# Reading an antibody interface on a DUF1822 protein

A proline, with a phenylalanine beside it, makes an exposed hydrophobic patch on an otherwise largely acidic face of our target, a DUF1822 domain-containing protein from Cyanophyceae. The binder is an antibody Fv, with each chain numbered sequentially rather than by an antibody scheme. All structures and binding outcomes here are computed, not measured in a lab.

Target: MSAVTLTDRQIWDELAKLLAPINIDRIATQHLEACNYTIRGYWDSNNKFYEEIALIHPICADLIGRSIGTNLTNNHPNSDWIKLKILLKADLSASKKDLVNDEEDDEIGELTLILDTNLKVIDENWSIDLESPFVIAKIQPN

Starting binder: VH: QVQLVQSGGGVVQPGRSLKLSCLASGYTDKLKYMNWVKQRPGRGLEWIGRINFDNGETHYNQDFKDRFTISRDKSKNTLYLQMNSLRPEDTAVYYCARDLKFRFADWGQGTLVTVSS VL: DIQMTQSPSTLSASVGDRVTITCKASENVWNLLSWYQQKPGKAPKLLIYGASKLKTGVPSRFSGSGSGTDFTLTISSLQPDDFATYYCGQFSSLPFTFGQGTKVEVK

Modelled complex:
């Protein structure tokens, strides 16, 4: 009986092929535009609540992780999901000629998108760098 | 929070050299870029240059690169400014400053250098 | 090099006044502009970064606005501790450059 391994990257390569048609910049931009570059209701890691987080655009997006999963306990045909972990950065390309900065300085935060098997976005999660100059946080409503 | 303590100033004659020091203490895990800033009496602030504490990479204002050298000793958390061929217009207070995400968040107390005959 | 032009150079004001200082960049610096306060014999102190973000511990009477090339520092009601010289600085490109300063002094 031979051992099953995932080290030959067959499943990981097939996942990458499945997701290759997804333009990460476009899906991230569409999501950001849909929320008007604004997160309503955000809890930071210290359990402090922010009524509104505004993100300064333009923003570029890098895919930094992907995963798939399934819910084994409900047997529903739509229990499978795809997760995309997206790093958001300020798009400073217009002035890149003279910029010499640490790449981490551009980071705004992370956007995690949950997709169904039709590649429709069904959920989101944000992790935002509140120290970033590209993030404007408001604790209380107007 | 990073504390920056400066030393090494004084009165020197034109044409001489001087080496300034800036000791960092406190939360020093992320001392990536450290900077030197010049302020002549009654004048504004002028950026001299910076060094990356991790890899030693330097960037200089063109006005200073021929006579001034920035270095660091990573084991001592110390930033240095070597100033050569000093002129009377180099008379100024010199500050070290820590670069944090597009701002100078921490500053040393300043070191006075006086160049006179 | 990006030139930073502050105005006015000197400003006379009284406690309680609203004070406005402007800073103009010769080219786009995005929002990568900081404001510093300096008192005689002391190092500059960061007040505002990212054009409008208040550093922790800075009083809320200080505010910043602007983007691109035109920026403003406002002190909504001047206090005795606010008489000082103020500098803007751009962090968009090397060399980093500063305005010439604005001295806020007692009327």
């Amino acid at each position: 009986m031979s051992a099953v391994t995932l080290t030959d990257r067959q499943i990981w390569d097939e996942l990458a092929k499945l997701l290759a048609p997804i333009n990460i910049d476009r899906i991230a931009t569409q999501h950001l535009e849909a929320c008007n570059y604004t997160i309503r209701g955000y809890w930071d890691s210290n359990n402090k609540f922010y009524e509104e987080i505004a993100l300064i655009h333009p923003i570029c997006a890098d895919l930094i992780g992907r995963s798939i999963g399934t819910n084994l306990t409900n047997n529903h045909p739509n229990s499978d999901w795809i997760k995309l972990k997206i790093l958001l950065k300020a798009d400073l390309s217009a002035s890149k000629k003279d910029l010499v900065n640490d790449e981490e300085d551009d980071e705004i935060g992370e956007l995690t998108l949950i997709l169904d098997t039709n590649l429709k976005v069904i959920d989101e999660n944000w992790s935002i760098d509140l120290e970033s100059p590209f993030v404007i946080a408001k604790i209380q409503p107007n | 929070q990073v504390q920056l303590v400066q030393s090494g100033g004084g009165v020197v004659q034109p044409g001489r050299s001087l080496k300034l020091s800036c000791l960092a203490s406190g939360y020093t895990d992320k001392l990536k870029y450290m900077n030197w800033v010049k302020q002549r009496p009654g004048r504004g602030l002028e950026w001299i240059g910076r060094i990356n504490f991790d890899n030693g990479e330097t960037h200089y204002n063109q006005d200073f690169k021929d006579r001034f050298t920035i270095s660091r000793d990573k084991s001592k958390n110390t930033l240095y400014l070597q100033m050569n061929s000093l002129r009377p217009e180099d008379t100024a207070v010199y500050y070290c400053a820590r670069d944090l995400k597009f701002r100078f968040a921490d500053w040393g107390q300043g070191t006075l250098v006086t160049v006179s005959s | 090099d990006i030139q930073m032009t502050q105005s006015p150079s000197t400003l006379s004001a009284s406690v309680g006044d609203r004070v406005t200082i402007t800073c103009k960049a010769s080219e786009n610096v995005w929002n990568l502009l900081s404001w510093y306060q300096q008192k005689p014999g002391k190092a500059p102190k960061l007040l505002i970064y990212g054009a409008s973000k208040l550093k922790t511990g800075v009083p809320s009477r200080f505010s910043g606005s602007g983007s691109g090339t035109d920026f403003t520092l406002t002190i909504s009601s001047l206090q005795p501790d606010d008489f000082a010289t103020y500098y803007c600085g751009q962090f968009s490109s090397l060399p980093f450059t500063f305005g010439q300063g604005t001295k806020v002094e007692v009327k």

In the starting model, the light chain lies against target P133 and F134, while basic heavy-chain residues pair with target D102, D129 and E131. Each variant is compared with the parent sequence, meaning the best design up to that point.

## 1. Light-chain K53->I

Tighter or looser binding after light-chain K53->I in CDR-L2?

Prediction: Much looser.

The lysine hydrogen-bonds to the backbone of target L130, S132 and V135 and rests against S132, P133 and I136. With isoleucine, no reliable bound structure emerges. Lysine's amino group can serve several backbone carbonyls at once, so its loss probably removes an anchor. The parent sequence keeps K53.

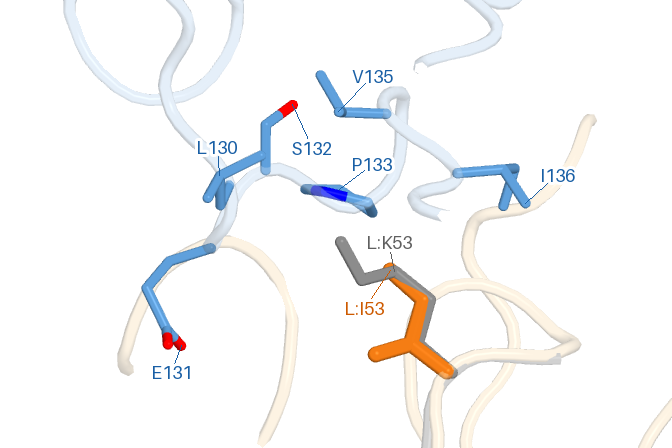
Light-chain K53->I, laid onto the parent's pose near target L130, S132 and V135, with the old side chain gray, the new one orange and target residues blue. In every panel, a dashed line is a polar contact in that particular model; the text counts only contacts that most of the models share.

## 2. Light-chain S93->E

Does light-chain S93->E in CDR-L3 improve binding to the target?

Prediction: No, it's roughly neutral.

Serine only grazes target D98, whereas glutamate forms a salt bridge with target K97. Heavy-chain R50 gains a hydrogen bond to target N101, and light-chain W30 loses one to target S95. These changes may cancel, and the substitution is not kept.

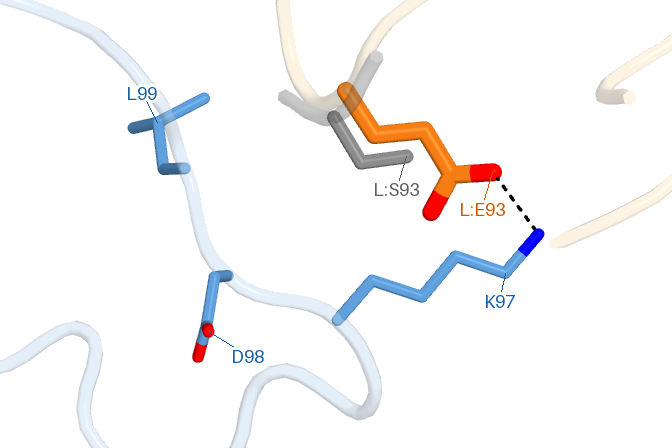
Light-chain S93->E beside target K97, D98 and L99.

## 3. Light-chain L32->R

I hope you don't mind my asking, but does light-chain L32->R in CDR-L1 reduce the binder's hold on the target?

Prediction: Yes, the hold is reduced.

Leucine sits against target P133 and F134, and the arginine variant cannot be placed with confidence. The wider surface is acidic, but this patch is nonpolar and probably suits a long, charged side chain poorly. Leucine stays.

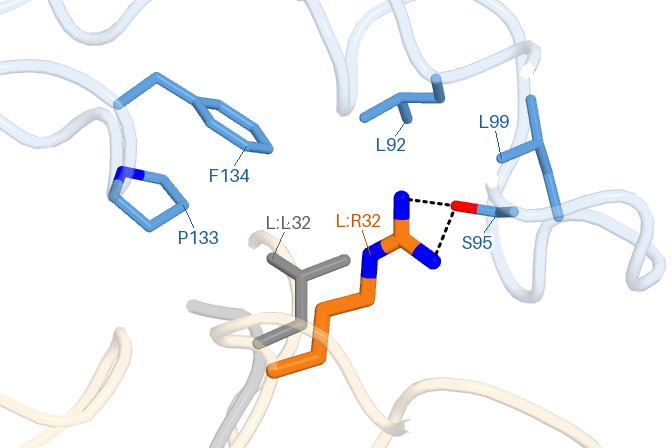
Light-chain L32->R near target L92, P133 and F134.

## 4. Heavy-chain R50->M

Can you tell whether heavy-chain R50->M in CDR-H2 compromises binding?

Prediction: No, binding is intact and about the same.

Arginine makes only glancing contact with target V100 and N101, while methionine settles against V100. Heavy-chain Y33 gains packing on target V100 and D102, but heavy-chain K32 trades its salt bridge with D102 for simple contact. With no net advantage, R50 remains.

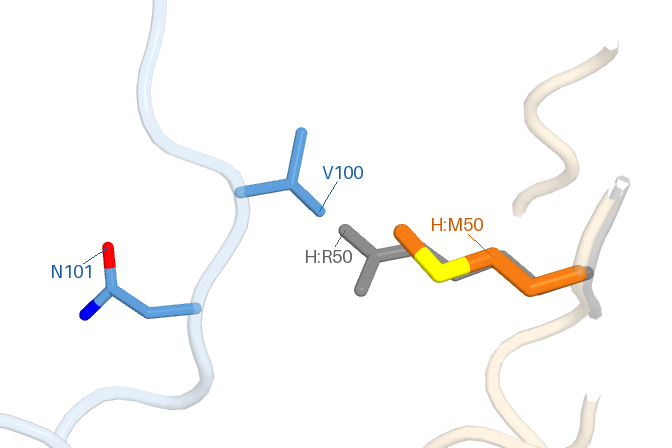
Heavy-chain R50->M beside target V100 and N101.

## 5. Heavy-chain K32->T

Tighter or looser binding after heavy-chain K32->T in CDR-H1?

Prediction: Neither, really.

Lysine's salt bridge with target D102 disappears, as threonine hardly reaches that residue. Light-chain W30 also loses contact with target A94. The bridge seems dispensable, perhaps because water competes well for exposed charges. The parent sequence is unchanged.

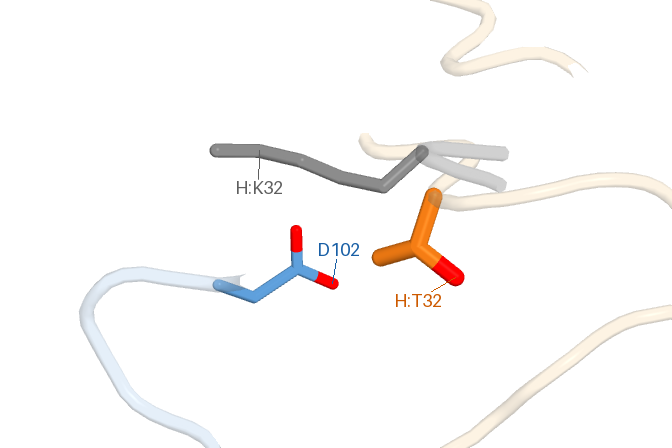
Heavy-chain K32->T near target D102.

## 6. Heavy-chain F102->R

Does heavy-chain F102->R in CDR-H3 improve binding?

Prediction: Yes.

Phenylalanine lies against target D105 and F134. Arginine instead forms a salt bridge with target D106 and leans on P133. This position lies where the acidic stretch meets the hydrophobic patch, and arginine plausibly suits both, with a charged tip and a hydrocarbon stem. R102 enters the parent sequence.

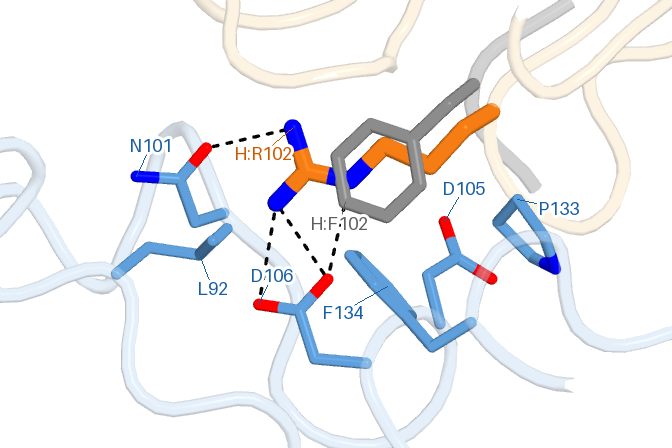
Heavy-chain F102->R among target D105, D106, P133 and F134.

## 7. Heavy-chain R102->K

If I may ask, does heavy-chain R102->K in CDR-H3 loosen the hold?

Prediction: Yes, the hold is weaker.

Lysine keeps both the salt bridge with target D106 and the contact with P133, and it also touches D105. The contacts therefore don't explain the drop. Arginine's broad, flat guanidinium group may fit better and offer more hydrogen bonds. R102 stays.

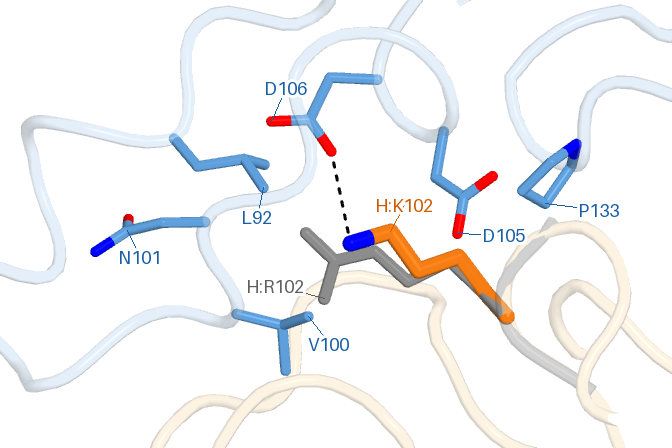
Heavy-chain R102->K near target D105, D106 and P133.

## 8. Heavy-chain L100->Y with light-chain W30->R and L94->W

Is binding compromised by combining heavy-chain L100->Y in CDR-H3, light-chain W30->R in CDR-L1 and light-chain L94->W in CDR-L3?

Prediction: It isn't; it is strengthened.

Heavy-chain L100 has no lasting target contact, but tyrosine hydrogen-bonds to target E131. Light-chain W94 keeps leucine's packing on target V100 and adds a backbone-to-backbone hydrogen bond with target D98. Light-chain R30 gives up tryptophan's packing on target L92 and A94, only brushing P58, D91 and L92. Heavy-chain R50 also replaces K32 as a salt-bridge partner of target D102.

The new hydrogen bonds may help, but no single substitution can take the credit. All three are carried forward.

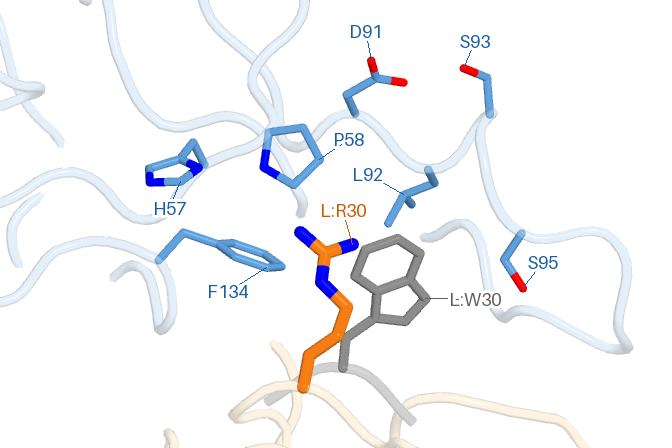
Light-chain W30->R near target P58, D91 and L92.

## 9. Heavy-chain R102->F

Tighter or looser binding after heavy-chain R102->F, which restores the original CDR-H3 residue in this new setting?

Prediction: Looser.

Arginine now bridges target D102 and D106, hydrogen-bonds to the backbone of V100 and contacts V100 and P133. Phenylalanine covers target V100, D105, P133 and F134 but makes none of those polar bonds, and heavy-chain Y100 loses its bond to target E131. Packing alone apparently cannot replace the guanidinium group, so R102 is retained.

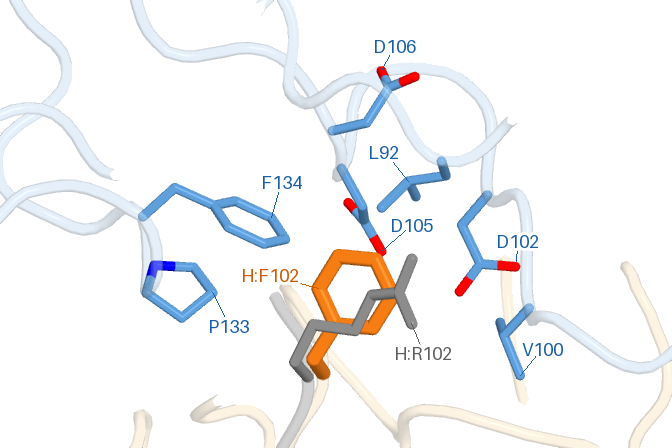
Heavy-chain R102->F among target V100, D102, D106, P133 and F134.

## 10. Light-chain L32->Y

Does light-chain L32->Y in CDR-L1 improve binding?

Prediction: No, it makes binding far worse.

Leucine's fit against target P133 and F134 gives way to a model with no trustworthy pose. A ring might seem a natural partner for these residues, but tyrosine, like arginine, is larger and has a polar tip. The space probably needs something compact and nonpolar. Leucine stays.

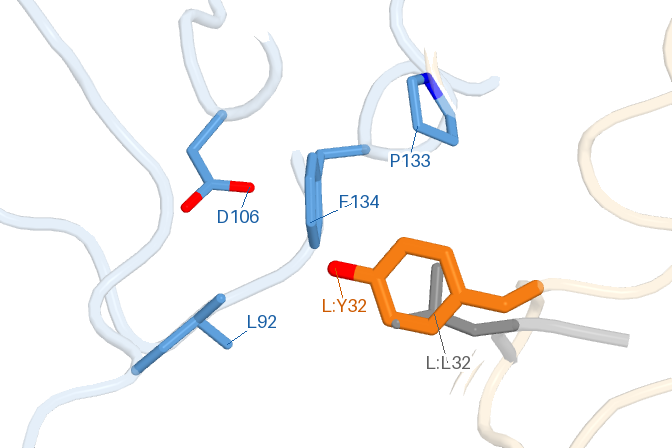
Light-chain L32->Y near target D106, P133 and F134.

## 11. Light-chain R30->Y, S92->Q and S93->L

Forgive the question, but do light-chain R30->Y in CDR-L1 and S92->Q and S93->L in CDR-L3 together reduce the hold?

Prediction: Yes, the hold is reduced.

Tyrosine packs against target L92, which arginine only skims. Glutamine preserves serine's backbone hydrogen bond with target V100, and leucine extends position 93's contact from target D98 to L99. Meanwhile, heavy-chain R102 loses its bridge to target D102, and heavy-chain D99 approaches the like-charged target D105. Those shifts may outweigh the added packing, but the cause is unresolved. None of the three is kept.

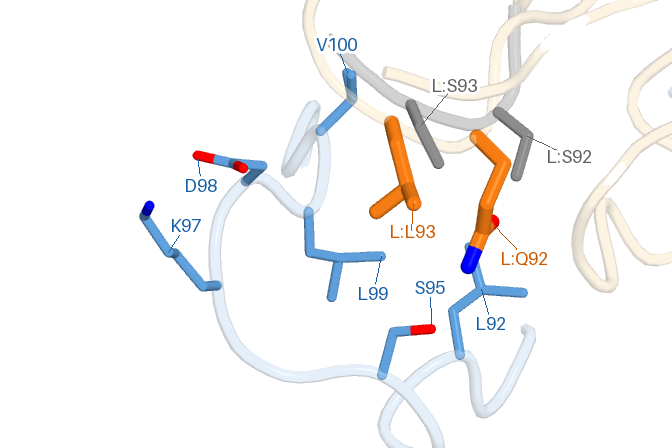
Light-chain S92->Q and S93->L along target D98, L99 and V100.

## 12. Light-chain S92->L

Would you say light-chain S92->L in CDR-L3 compromises binding?

Prediction: It doesn't; it strengthens it.

The backbone hydrogen bond with target V100 persists, and leucine adds contacts with target L92, S95 and L99. It probably fills a hydrophobic recess that serine leaves open. Light-chain E27 also gains contact with target K96, and light-chain Y49 with target P133. The substitution joins the parent sequence.

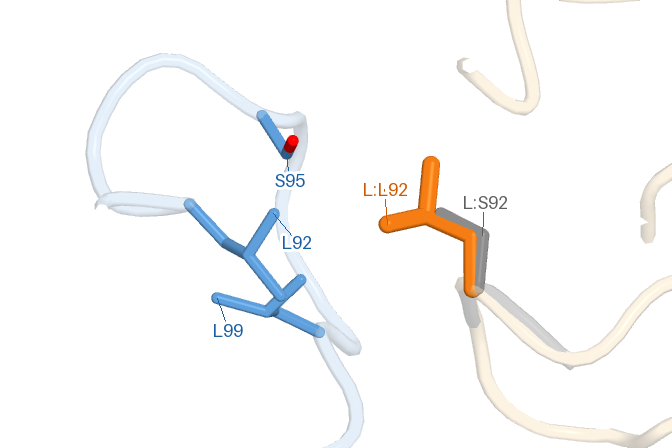
Light-chain S92->L beside target L92, S95 and L99.

## 13. Light-chain R30->K, L92->S and W94->L

Tighter or looser binding after light-chain R30->K in CDR-L1 with L92->S and W94->L in CDR-L3?

Prediction: Much looser.

Lysine exchanges arginine's hydrogen bond to the target D91 backbone for one to S95, plus packing on target L92. Serine gives up leucine's packing and the backbone bond to target V100. Leucine at 94 touches target D98 and L99 but loses tryptophan's contact with V100 and its backbone bond to D98.

CDR-L3 thus sheds both backbone links to this target loop. Variant 12 suggests that L92->S explains part of the loss, while the other shares are unknown. The parent sequence stands.

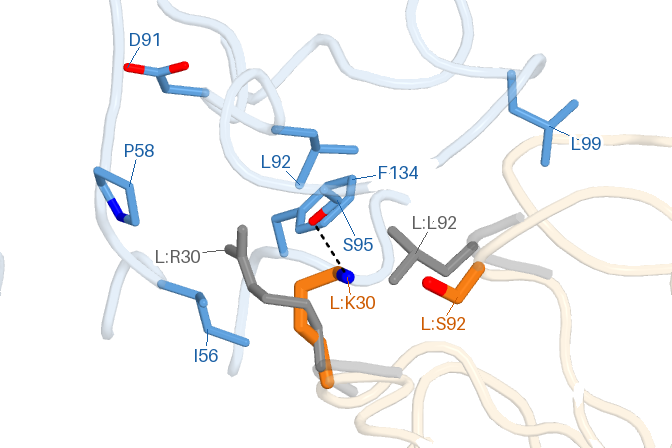
Light-chain R30->K and L92->S near target D91, L92, S95 and L99.

## 14. Light-chain G50->A

Does light-chain G50->A in CDR-L2 improve binding?

Prediction: No, it's roughly neutral.

Glycine scarcely meets target P133, and alanine's methyl group packs against it. Light-chain R30 gains contact with target L92, but light-chain Y49 loses P133 and E27 loses packing on target K96. This looks like an even exchange, and glycine remains.

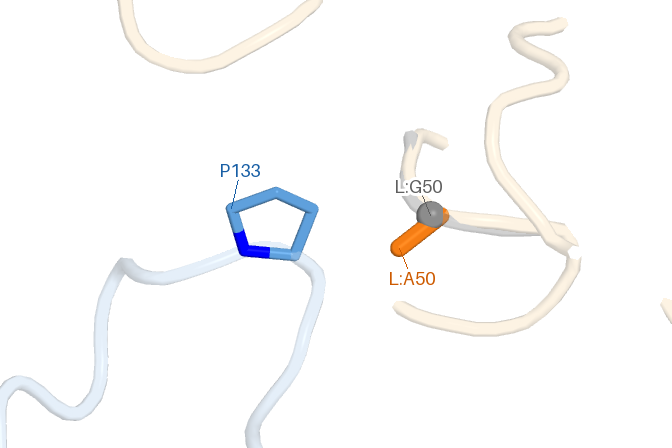
Light-chain G50->A beside target P133.

## 15. Light-chain K53->Y, L92->T and F96->H

Might I ask whether light-chain K53->Y in CDR-L2, with L92->T and F96->H in CDR-L3, reduces the hold?

Prediction: Yes, the hold is greatly reduced.

Tyrosine hydrogen-bonds to the backbone of target P133 and V135 but lacks lysine's bonds to L130 and S132. Threonine keeps the backbone link to target V100 while losing leucine's packing on target L92, S95 and L99. Histidine retains little of phenylalanine's contact with V100. Earlier variants make positions 53 and 92 likely contributors, though the effects cannot be separated here. All three are discarded.

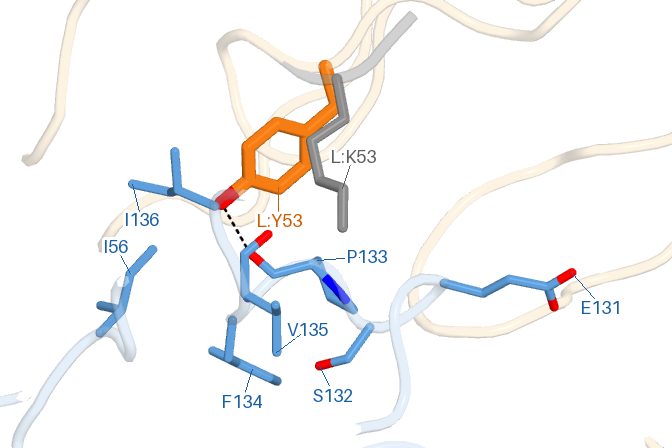
Light-chain K53->Y near target S132, P133, V135 and I136.

## 16. Heavy-chain Y100->G

Is binding compromised by heavy-chain Y100->G in CDR-H3?

Prediction: Yes, binding is compromised.

Tyrosine's hydrogen bond to target E131 vanishes, and glycine only grazes target D105. Heavy-chain R102 also loses its packing on target V100 and its bridge to D102. Tyrosine may both bind the glutamate and steady the loop, which glycine would make more flexible. Y100 stays.

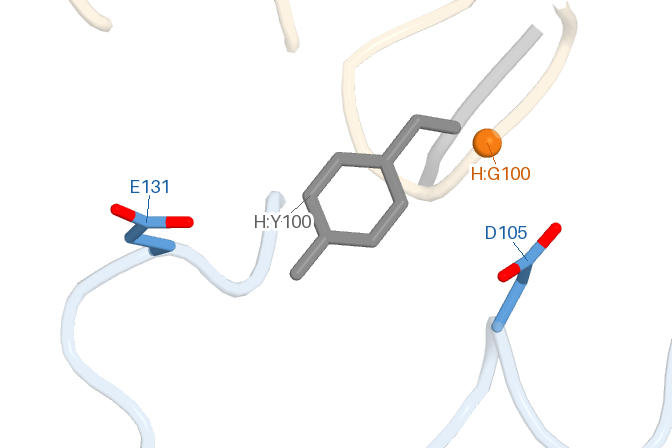
Heavy-chain Y100->G near target D105 and E131.

## 17. Heavy-chain Y33->H

Tighter or looser binding after heavy-chain Y33->H in CDR-H1?

Prediction: Neither, really.

Either ring rests against target D102. Salt bridges from heavy-chain K32 to target E103 and from heavy-chain R102 to target D102 disappear, which suggests that neither is essential by itself. The substitution is not adopted.

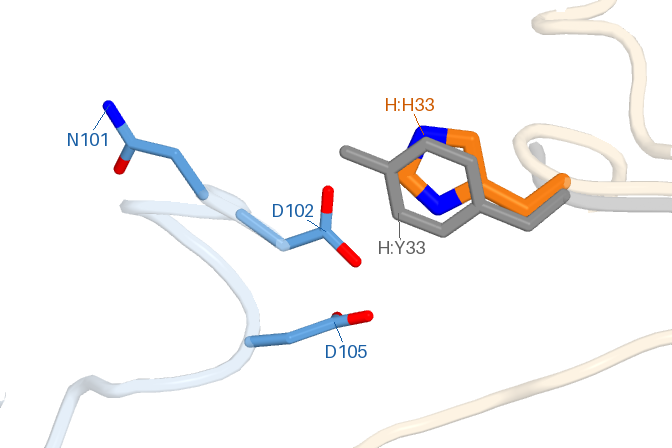
Heavy-chain Y33->H near target N101, D102 and D105.

## The resulting design

Variant 12 is the best overall, with a confidently modelled interface and far better predicted binding than the start. It carries heavy-chain L100->Y and F102->R, and light-chain W30->R, S92->L and L94->W.

Final binder: VH: QVQLVQSGGGVVQPGRSLKLSCLASGYTDKLKYMNWVKQRPGRGLEWIGRINFDNGETHYNQDFKDRFTISRDKSKNTLYLQMNSLRPEDTAVYYCARDYKRRFADWGQGTLVTVSS VL: DIQMTQSPSTLSASVGDRVTITCKASENVRNLLSWYQQKPGKAPKLLIYGASKLKTGVPSRFSGSGSGTDFTLTISSLQPDDFATYYCGQFLSWPFTFGQGTKVEVK

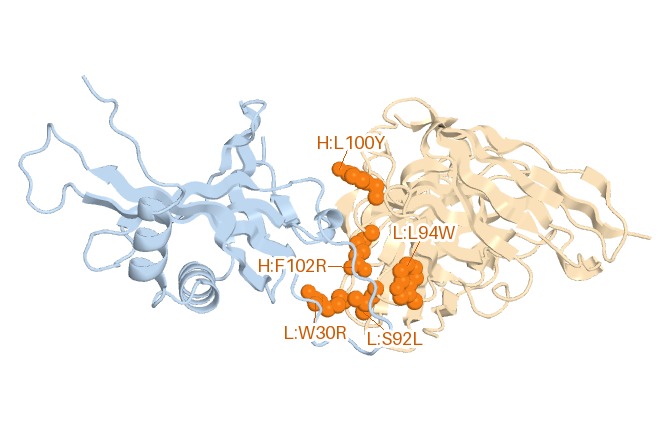
The final complex, with the target pale blue, the binder pale orange and side chains that differ from the start as orange spheres.

## What this target wants

Around target P133, the predictions favor lysine at light-chain 53, bonding to the backbone of target L130, S132 and V135, and a compact leucine at light-chain 32, against target P133 and F134. They disfavor isoleucine at 53 and larger, polar-tipped residues at 32.

At the acidic residues, they favor arginine at heavy-chain 102, reaching target D106, over both lysine and phenylalanine. At heavy-chain 100, they prefer tyrosine, bonded to target E131, to glycine.

Along the target loop from L92 to V100, they favor a hydrophobic leucine at light-chain 92 over serine. Light-chain R30 and W94 belong to the preferred combination, although neither is tested alone.

Heavy-chain 32, 33 and 50 and light-chain 50 and 93 tolerate the single substitutions tried, with no predicted gain. Avoid trading the central contacts for extra salt bridges or packing at the edges.